# Tuning a nanobody against a Calidithermus DUF4388 protein

A histidine sits in a loop of the target, a DUF4388 domain-containing protein from Calidithermus, and both CDR2 and CDR3 of the starting nanobody reach it. Nearby strands and loops carry lysines and arginines.

Target sequence, possibly a single domain: MVISGNLKESPFQTLIGHFQDRTGVLELWNMPGLKDCKLWVKRGHLRCIEIGKEYIADPLKARDILLGIIAAREGAFELTYKEFKTPCDPALHWPLERVVTSLSLIEEDITLRTIEMPPPNVTYLISGDEGLLDLNNSFFWKRARPMLQHGATAEQIAKALGISLKLSCYYLARLEWLGAVKPAADVIEIEF

Starting binder: QVQLVESGGGLVQAGGSLRLSCAASGIIFSKSTMAWYRQDPGKQRALVARIFSDDDIDYDDSVKGRFTISRDNAKNTVHLQMNSLKPEDTAVYYCNAITEGSPEEYWGQGTQVTVSS

Predicted starting complex, target first:
Amino acid sequence: MVISGNLKESPFQTLIGHFQDRTGVLELWNMPGLKDCKLWVKRGHLRCIEIGKEYIADPLKARDILLGIIAAREGAFELTYKEFKTPCDPALHWPLERVVTSLSLIEEDITLRTIEMPPPNVTYLISGDEGLLDLNNSFFWKRARPMLQHGATAEQIAKALGISLKLSCYYLARLEWLGAVKPAADVIEIEF
Amino acid sequence: QVQLVESGGGLVQAGGSLRLSCAASGIIFSKSTMAWYRQDPGKQRALVARIFSDDDIDYDDSVKGRFTISRDNAKNTVHLQMNSLKPEDTAVYYCNAITEGSPEEYWGQGTQVTVSS
Repeated sequence: MVISGNLKESPFQTLIGHFQDRTGVLELWNMPGLKDCKLWVKRGHLRCIEIGKEYIADPLKARDILLGIIAAREGAFELTYKEFKTPCDPALHWPLERVVTSLSLIEEDITLRTIEMPPPNVTYLISGDEGLLDLNNSFFWKRARPMLQHGATAEQIAKALGISLKLSCYYLARLEWLGAVKPAADVIEIEF
Repeated sequence: QVQLVESGGGLVQAGGSLRLSCAASGIIFSKSTMAWYRQDPGKQRALVARIFSDDDIDYDDSVKGRFTISRDNAKNTVHLQMNSLKPEDTAVYYCNAITEGSPEEYWGQGTQVTVSS
């Protein structure tokens, strides 16, 4: 069974409700500023994201791709219900509807400016207490921490991790809110 | 610290059976995809079987019907029941774990399986 349409009339959040506990492939294309992709879903769980002939296994890049699709208001889609052997290795295993709900809240926070976003060019440093912060055990923290030990901007982190500046700024803001990082000027003590 | 410890490998005659076990610690086991990989000399590790946190299972075609992967969330263990073993099943078998939402793979040290003709 195949369902086709466009994101203008069927937003992505509504579209993923058709999977529920079903299995199939969602193709998306003609989204302004976004690459065409396939989402491989088994029993409502995202297993693979395919862009071109490559699979995205990195959870941070995968979240960034989904965040872009959530923000898209244009594009075509085709949903094909079919069984498949999971084609990627390693595979994701994300309850798709819950993940998209969570990412939709992030997109809303960014759009409504309910969190103060750091300037993309301000240097941040670790402010010290790594032991208190289980920030979703986040892949962002683990990869960004070596950079932040020596000072890094959201822009530098985005480039290094291959993610959008928007997502980099958002996660850096969360780290600051939790006390894990601060602007370098706030960490450097000025004494005489 | 994540630790994956394999056991149950050894030498067995063709047609025989082995049961591999992997004990995991330091991960959220009930939210992890567990897998068994094999490695032949000079080759990259290849997926043999994986079991997702919702108990969905993928098998390599060469072992389908002969091997069974299972998990015990109460004991944080994953098993590979290997039946009707063939000499070509000879390899080092590795336990692998990926926790939901994390890109990091964890590996055990491997256990040798040798199937004599």

Nothing here has been made or tested, so all structures and binding effects are computed. Numbering runs sequentially along each chain rather than by an antibody scheme. Every swap is in the binder and is judged against the current lead, initially the starting design.

## Trial 1: E100D

True or false: E100D strengthens binding to the target.

False; predicted binding gets weaker. Glu100 in CDR3 rests against that histidine, the target's His93. Aspartate keeps the charge but is one methylene shorter, so it may fall short of the ring. The variant cannot be placed reliably, leaving its contacts unknown.

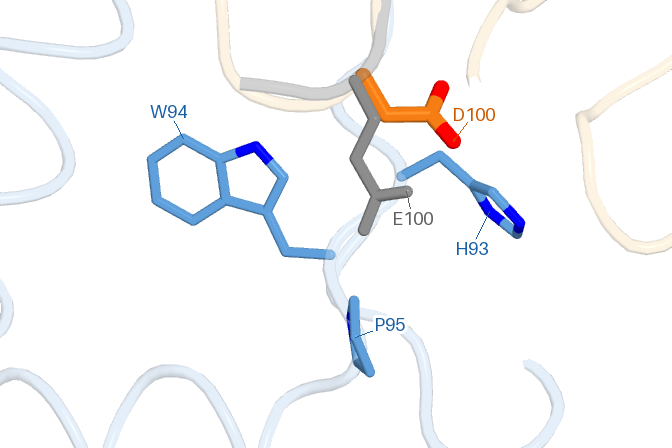
E100D is overlaid on the earlier pose near target His93 and Trp94, with the old side chain gray, the new orange and target residues blue. The close-ups each come from a single predicted structure, whose polar contacts are dashed; the text follows the consensus of the predictions, so the two can differ.

## Trial 2: F52T and Y106W

What is the net effect on binding of F52T with Y106W?

A large predicted loss. Phe52 in CDR2 lies against target Arg47, Ala91 and His93, while Tyr106 in CDR3 has no consistent partner. Losing the phenyl ring is the likelier cause, but the swaps come together and yield no dependable pose.

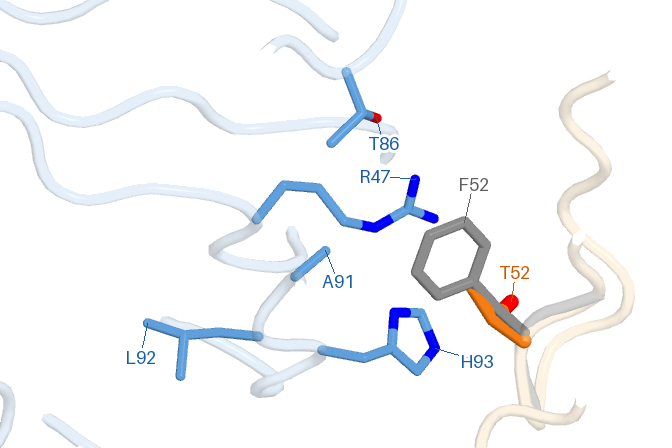
F52T is overlaid on the earlier pose beside target Arg47, Ala91 and His93.

## Trial 3: D54H

After D54H, does the binder hold the target more or less avidly?

Much less avidly, the prediction suggests. Asp54 in CDR2 forms salt bridges with target Arg43 and Arg47 and touches His93. Histidine is bulkier and lacks the negative charge, which probably explains the loss, though its placement is uncertain.

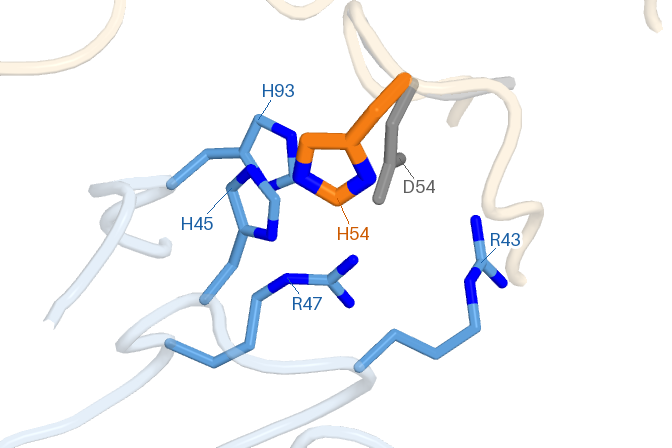
D54H is overlaid on the earlier pose among target Arg43, Arg47 and His93.

## Trial 4: R50S and D56E

True or false: R50S with D56E tightens binding.

False; modelled binding gets far weaker. In CDR2, Arg50 pairs with target Asp89 and hydrogen-bonds to the Cys88 backbone, while Asp56 pairs with target Lys42, Arg43 and Arg47. Serine is short and neutral, and glutamate moves the acid outward. Either could hurt, and no clear pose emerges.

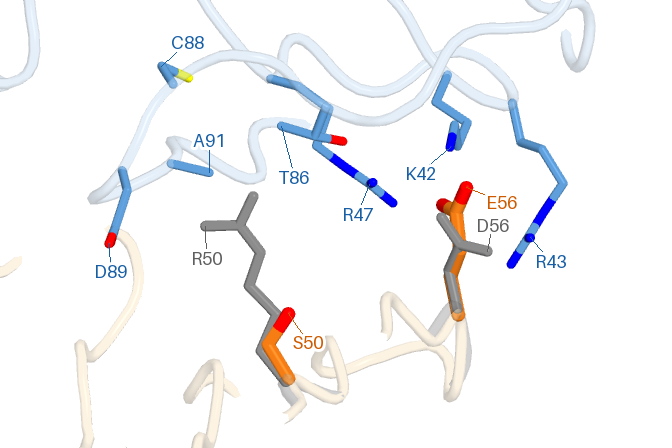
R50S and D56E are overlaid on the earlier pose near target Lys42, Arg43, Arg47 and Asp89.

## Trial 5: D54N

What does D54N do to binding overall?

It brings a large computed loss, with no trustworthy pose. Asparagine nearly matches aspartate in shape but cannot form salt bridges with target Arg43 and Arg47. Together with D54H, this suggests that the charge itself matters.

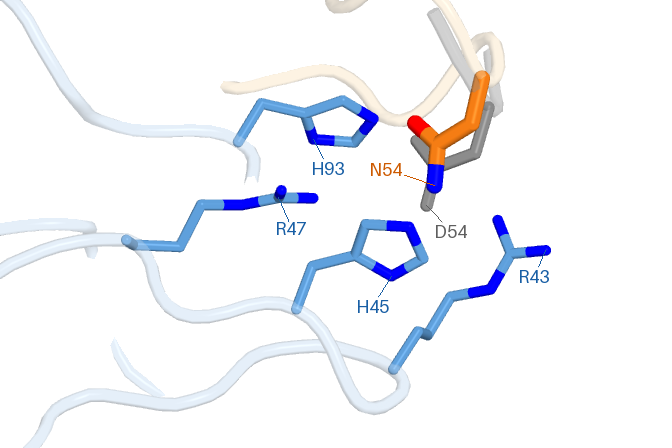
D54N is shown with target Arg43, Arg47 and His93.

## Trial 6: D54G and P103V

With D54G and P103V, is binding more or less avid?

Far less avid in the model, and the pose is unresolved. Glycine again removes the acid facing the target's arginines, while valine replaces a CDR3 proline that leans on target Phe139. The other Asp54 swaps suggest that D54G could suffice, so valine's effect stays unknown.

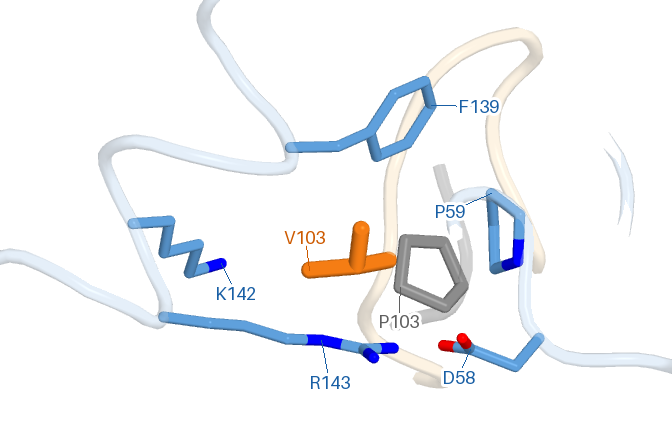
P103V is shown near target Pro59, Phe139 and Lys142.

## Trial 7: F52T

True or false: F52T alone strengthens binding.

False; predicted binding falls steeply, so the ring's removal is damaging even without Y106W. No reliable pose results, but a small, polar threonine probably cannot cover target Arg47, Ala91 and His93 as a broad aromatic face does.

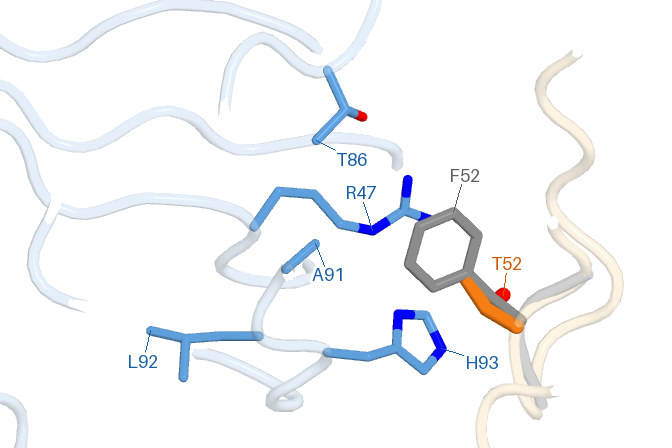
F52T is overlaid on the earlier pose near target Arg47, Ala91 and His93.

## Trial 8: R50M and G101Y

What is the net effect of combining R50M and G101Y?

A large expected loss. Methionine keeps much of arginine's length but lacks the charged tip that engages target Asp89 and Cys88. Gly101 in CDR3 only grazes target Arg63 and Trp94, and where tyrosine would sit is unclear. Both Arg50 variants fare poorly, though neither isolates that position.

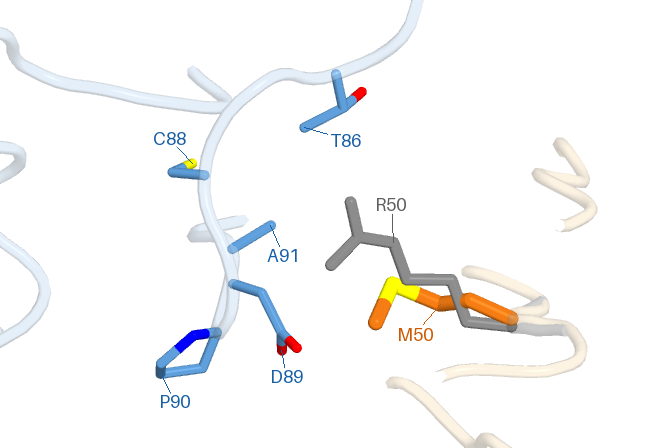
R50M is overlaid on the earlier pose beside target Cys88 and Asp89.

## Trial 9: D56E

After D56E alone, does the binder bind more or less avidly?

Less avidly, by prediction. The charge survives, so the extra length and flexibility may spoil the fit among target Lys42, Arg43 and Arg47. The pose is too uncertain to confirm this.

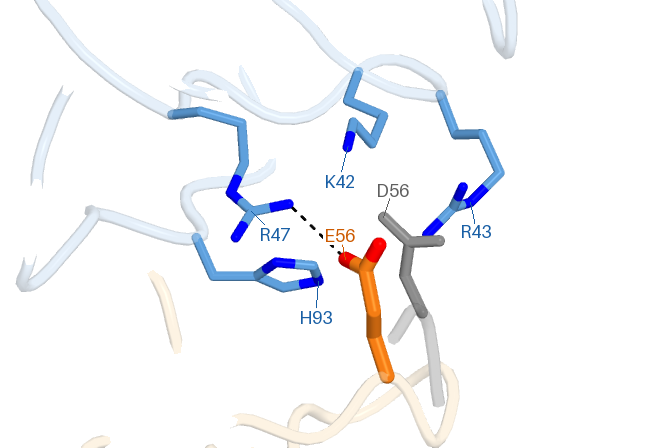
D56E is shown with target Lys42, Arg43 and Arg47.

## Trial 10: D56E and E100V

True or false: D56E with E100V improves binding.

False; computed binding gets far weaker, without a settled pose. The drop exceeds that of D56E alone, hinting that valine adds a cost. Like aspartate, it is shorter than Glu100 and may not reach target His93.

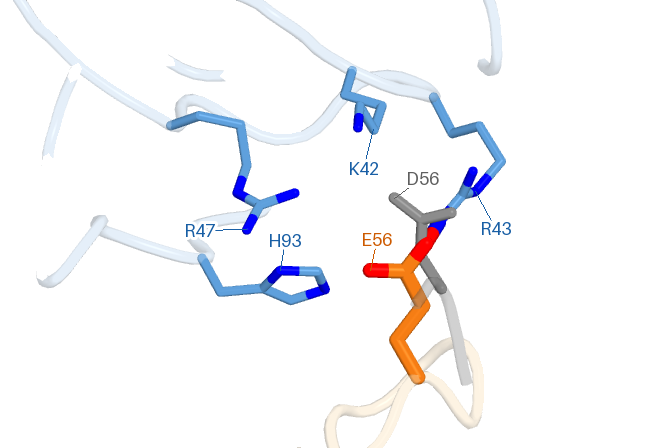
D56E appears near target Lys42, Arg43, Arg47 and His93.

## Trial 11: G101W and S102T

What is the net effect of G101W with S102T?

A predicted gain, and this variant becomes the current lead. Where Gly101 only brushed the target, Trp101 lies against target Pro95 and Arg98, and its backbone hydrogen-bonds to Arg63. Position 102 trades a faint touch on target Pro59 for one on Asn136. The indole's added surface is a plausible cause, though neither swap is tested alone.

Elsewhere, binder Pro103 shifts from target Phe139 to Trp94. Binder Asp54 loses its packing with target His93, as does Asp56 with Arg43.

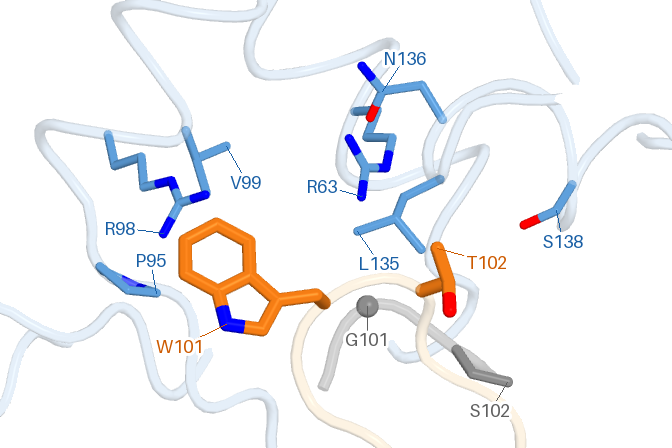
G101W and S102T are shown near target Arg63, Pro95, Arg98 and Asn136.

## Trial 12: D56E

Does D56E make the current lead bind more or less avidly?

Far less avidly, according to the model. Asp56 now pairs with target Lys42 and Arg47, and glutamate again gives no dependable pose. The revised CDR3 apparently does not make room for a longer acid here.

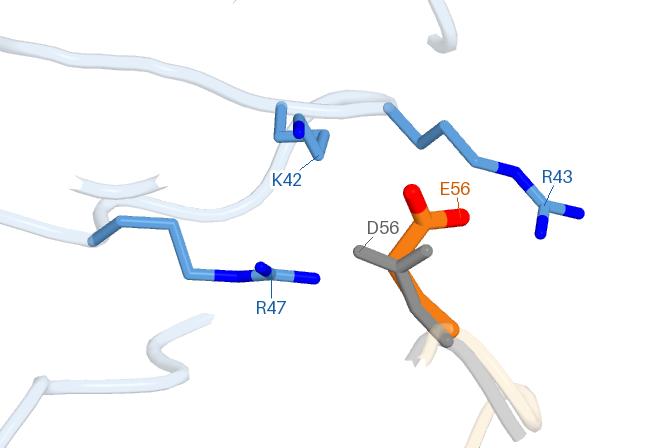
D56E is shown beside target Lys42, Arg43 and Arg47.

## Trial 13: D56Y

True or false: D56Y strengthens binding.

False; predicted binding drops sharply and the placement is unclear. Tyrosine can stack against arginine, but it is large and cannot replace the salt bridges to target Lys42 and Arg47. With glutamate also disfavored, the position seems to need a compact acid.

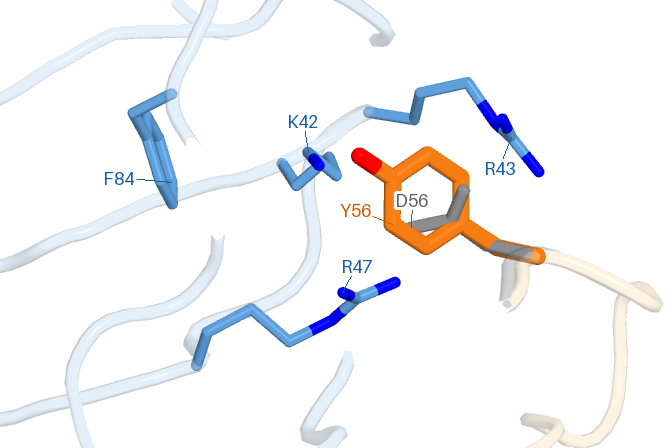
D56Y is overlaid on the earlier pose near target Lys42, Arg43 and Arg47.

## Trial 14: P103Q

What is the net effect on binding of P103Q?

A large predicted gain, making this the current lead. Pro103 touches target Pro59 and Trp94. Gln103 keeps Pro59, meets Leu92 instead of Trp94 and hydrogen-bonds to the Ala91 backbone. Its reach and its amide, which proline cannot offer, likely suit this loop.

Binder Asp54 trades its salt bridge with target Arg43 for a hydrogen bond to His93, which binder Ser53 releases. Binder Asp56 and Ile98 settle against target Arg43 and Pro90, respectively, while binder Leu47 leaves target Asp89.

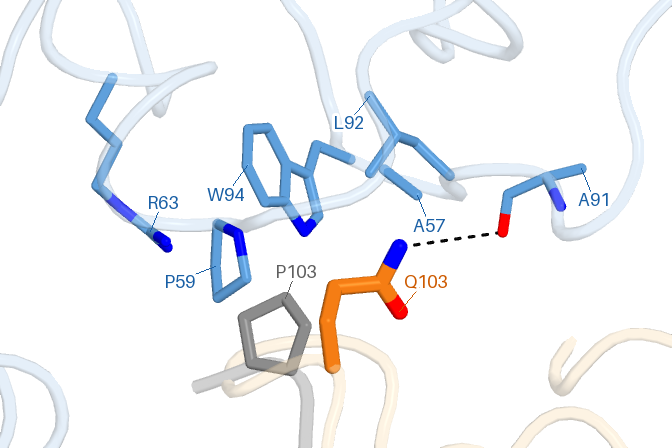
P103Q is shown with target Pro59, Ala91, Leu92 and Trp94.

## Trial 15: T99I

After T99I, is the target bound more or less avidly?

More avidly, the model indicates, and the variant becomes the current lead. Neither residue at this CDR3 position steadily touches the target, so direct contacts do not explain the gain. Isoleucine may influence the loop's shape. Binder Asp54 regains its salt bridge with target Arg43, and binder Ile98 leaves target Pro90.

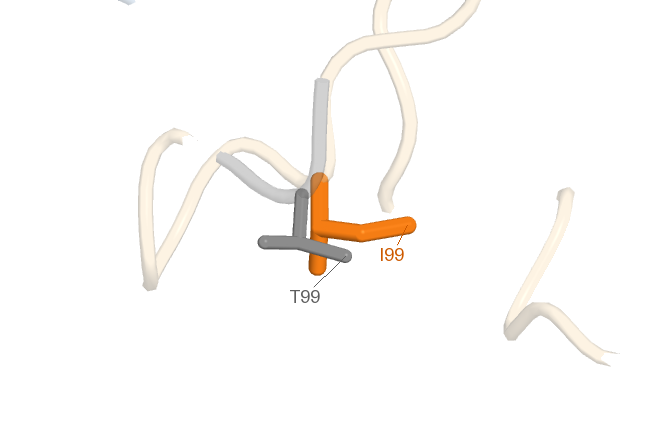
T99I is shown with no target residue close enough to draw.

## Trial 16: D58Y and W101V

True or false: D58Y with W101V strengthens binding.

False; modelled binding gets far weaker, with no reliable pose. Asp58 in CDR2 pairs with target Arg47 and hydrogen-bonds to Thr86, and Trp101 now rests on target Phe139. One swap removes a charge and the other an aromatic surface, so either could be responsible.

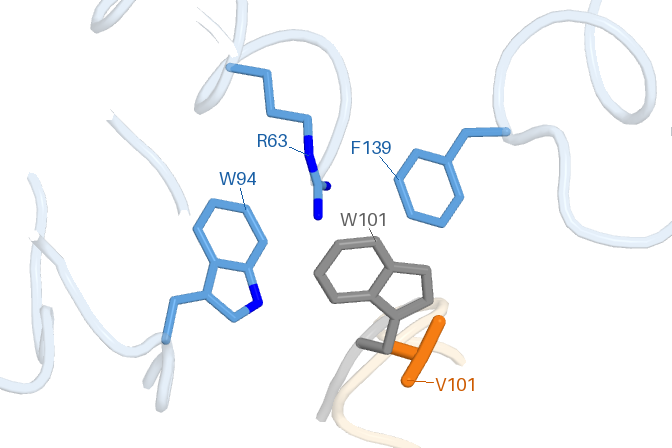
W101V is overlaid on the earlier pose near target Arg63, Trp94 and Phe139.

## The final design

The best design carries T99I, G101W, S102T and P103Q, all in CDR3. It is predicted to bind far better than the start, with a confidently modelled interface.

Final binder: QVQLVESGGGLVQAGGSLRLSCAASGIIFSKSTMAWYRQDPGKQRALVARIFSDDDIDYDDSVKGRFTISRDNAKNTVHLQMNSLKPEDTAVYYCNAIIEWTQEEYWGQGTQVTVSS

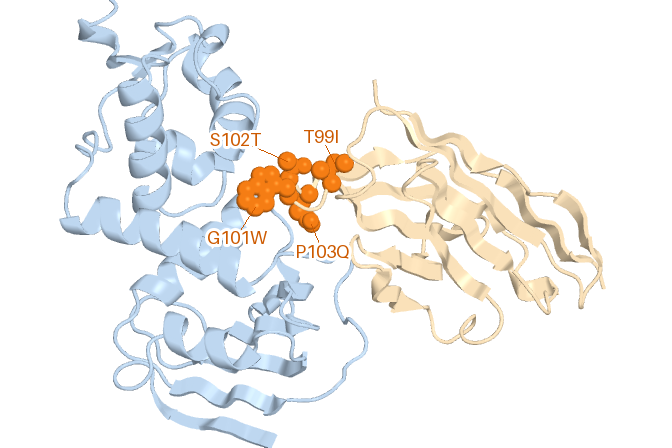
The final complex shows the target in pale blue, the binder in pale orange and the changed side chains as orange spheres.

## What this target wants

The predictions favor short acids at binder positions 54 and 56, facing target Arg43 and Arg47, and an aromatic ring at 52 against Arg47, Ala91 and His93. Binder Arg50, paired with target Asp89, and Asp58, paired with Arg47, also look worth keeping, although neither is changed alone. Binder Tyr37, Asp61 and Glu104 meet target Asp89, Lys85 and Lys142, respectively, but are never varied.

In CDR3, the models favor glutamate at 100 against target His93, tryptophan and threonine together at 101 and 102 beside Phe139, glutamine at 103 reaching the Ala91 backbone, and isoleucine at 99. They disfavor neutralizing Asp54, enlarging Asp56, replacing Phe52 with a small polar residue or shortening Glu100.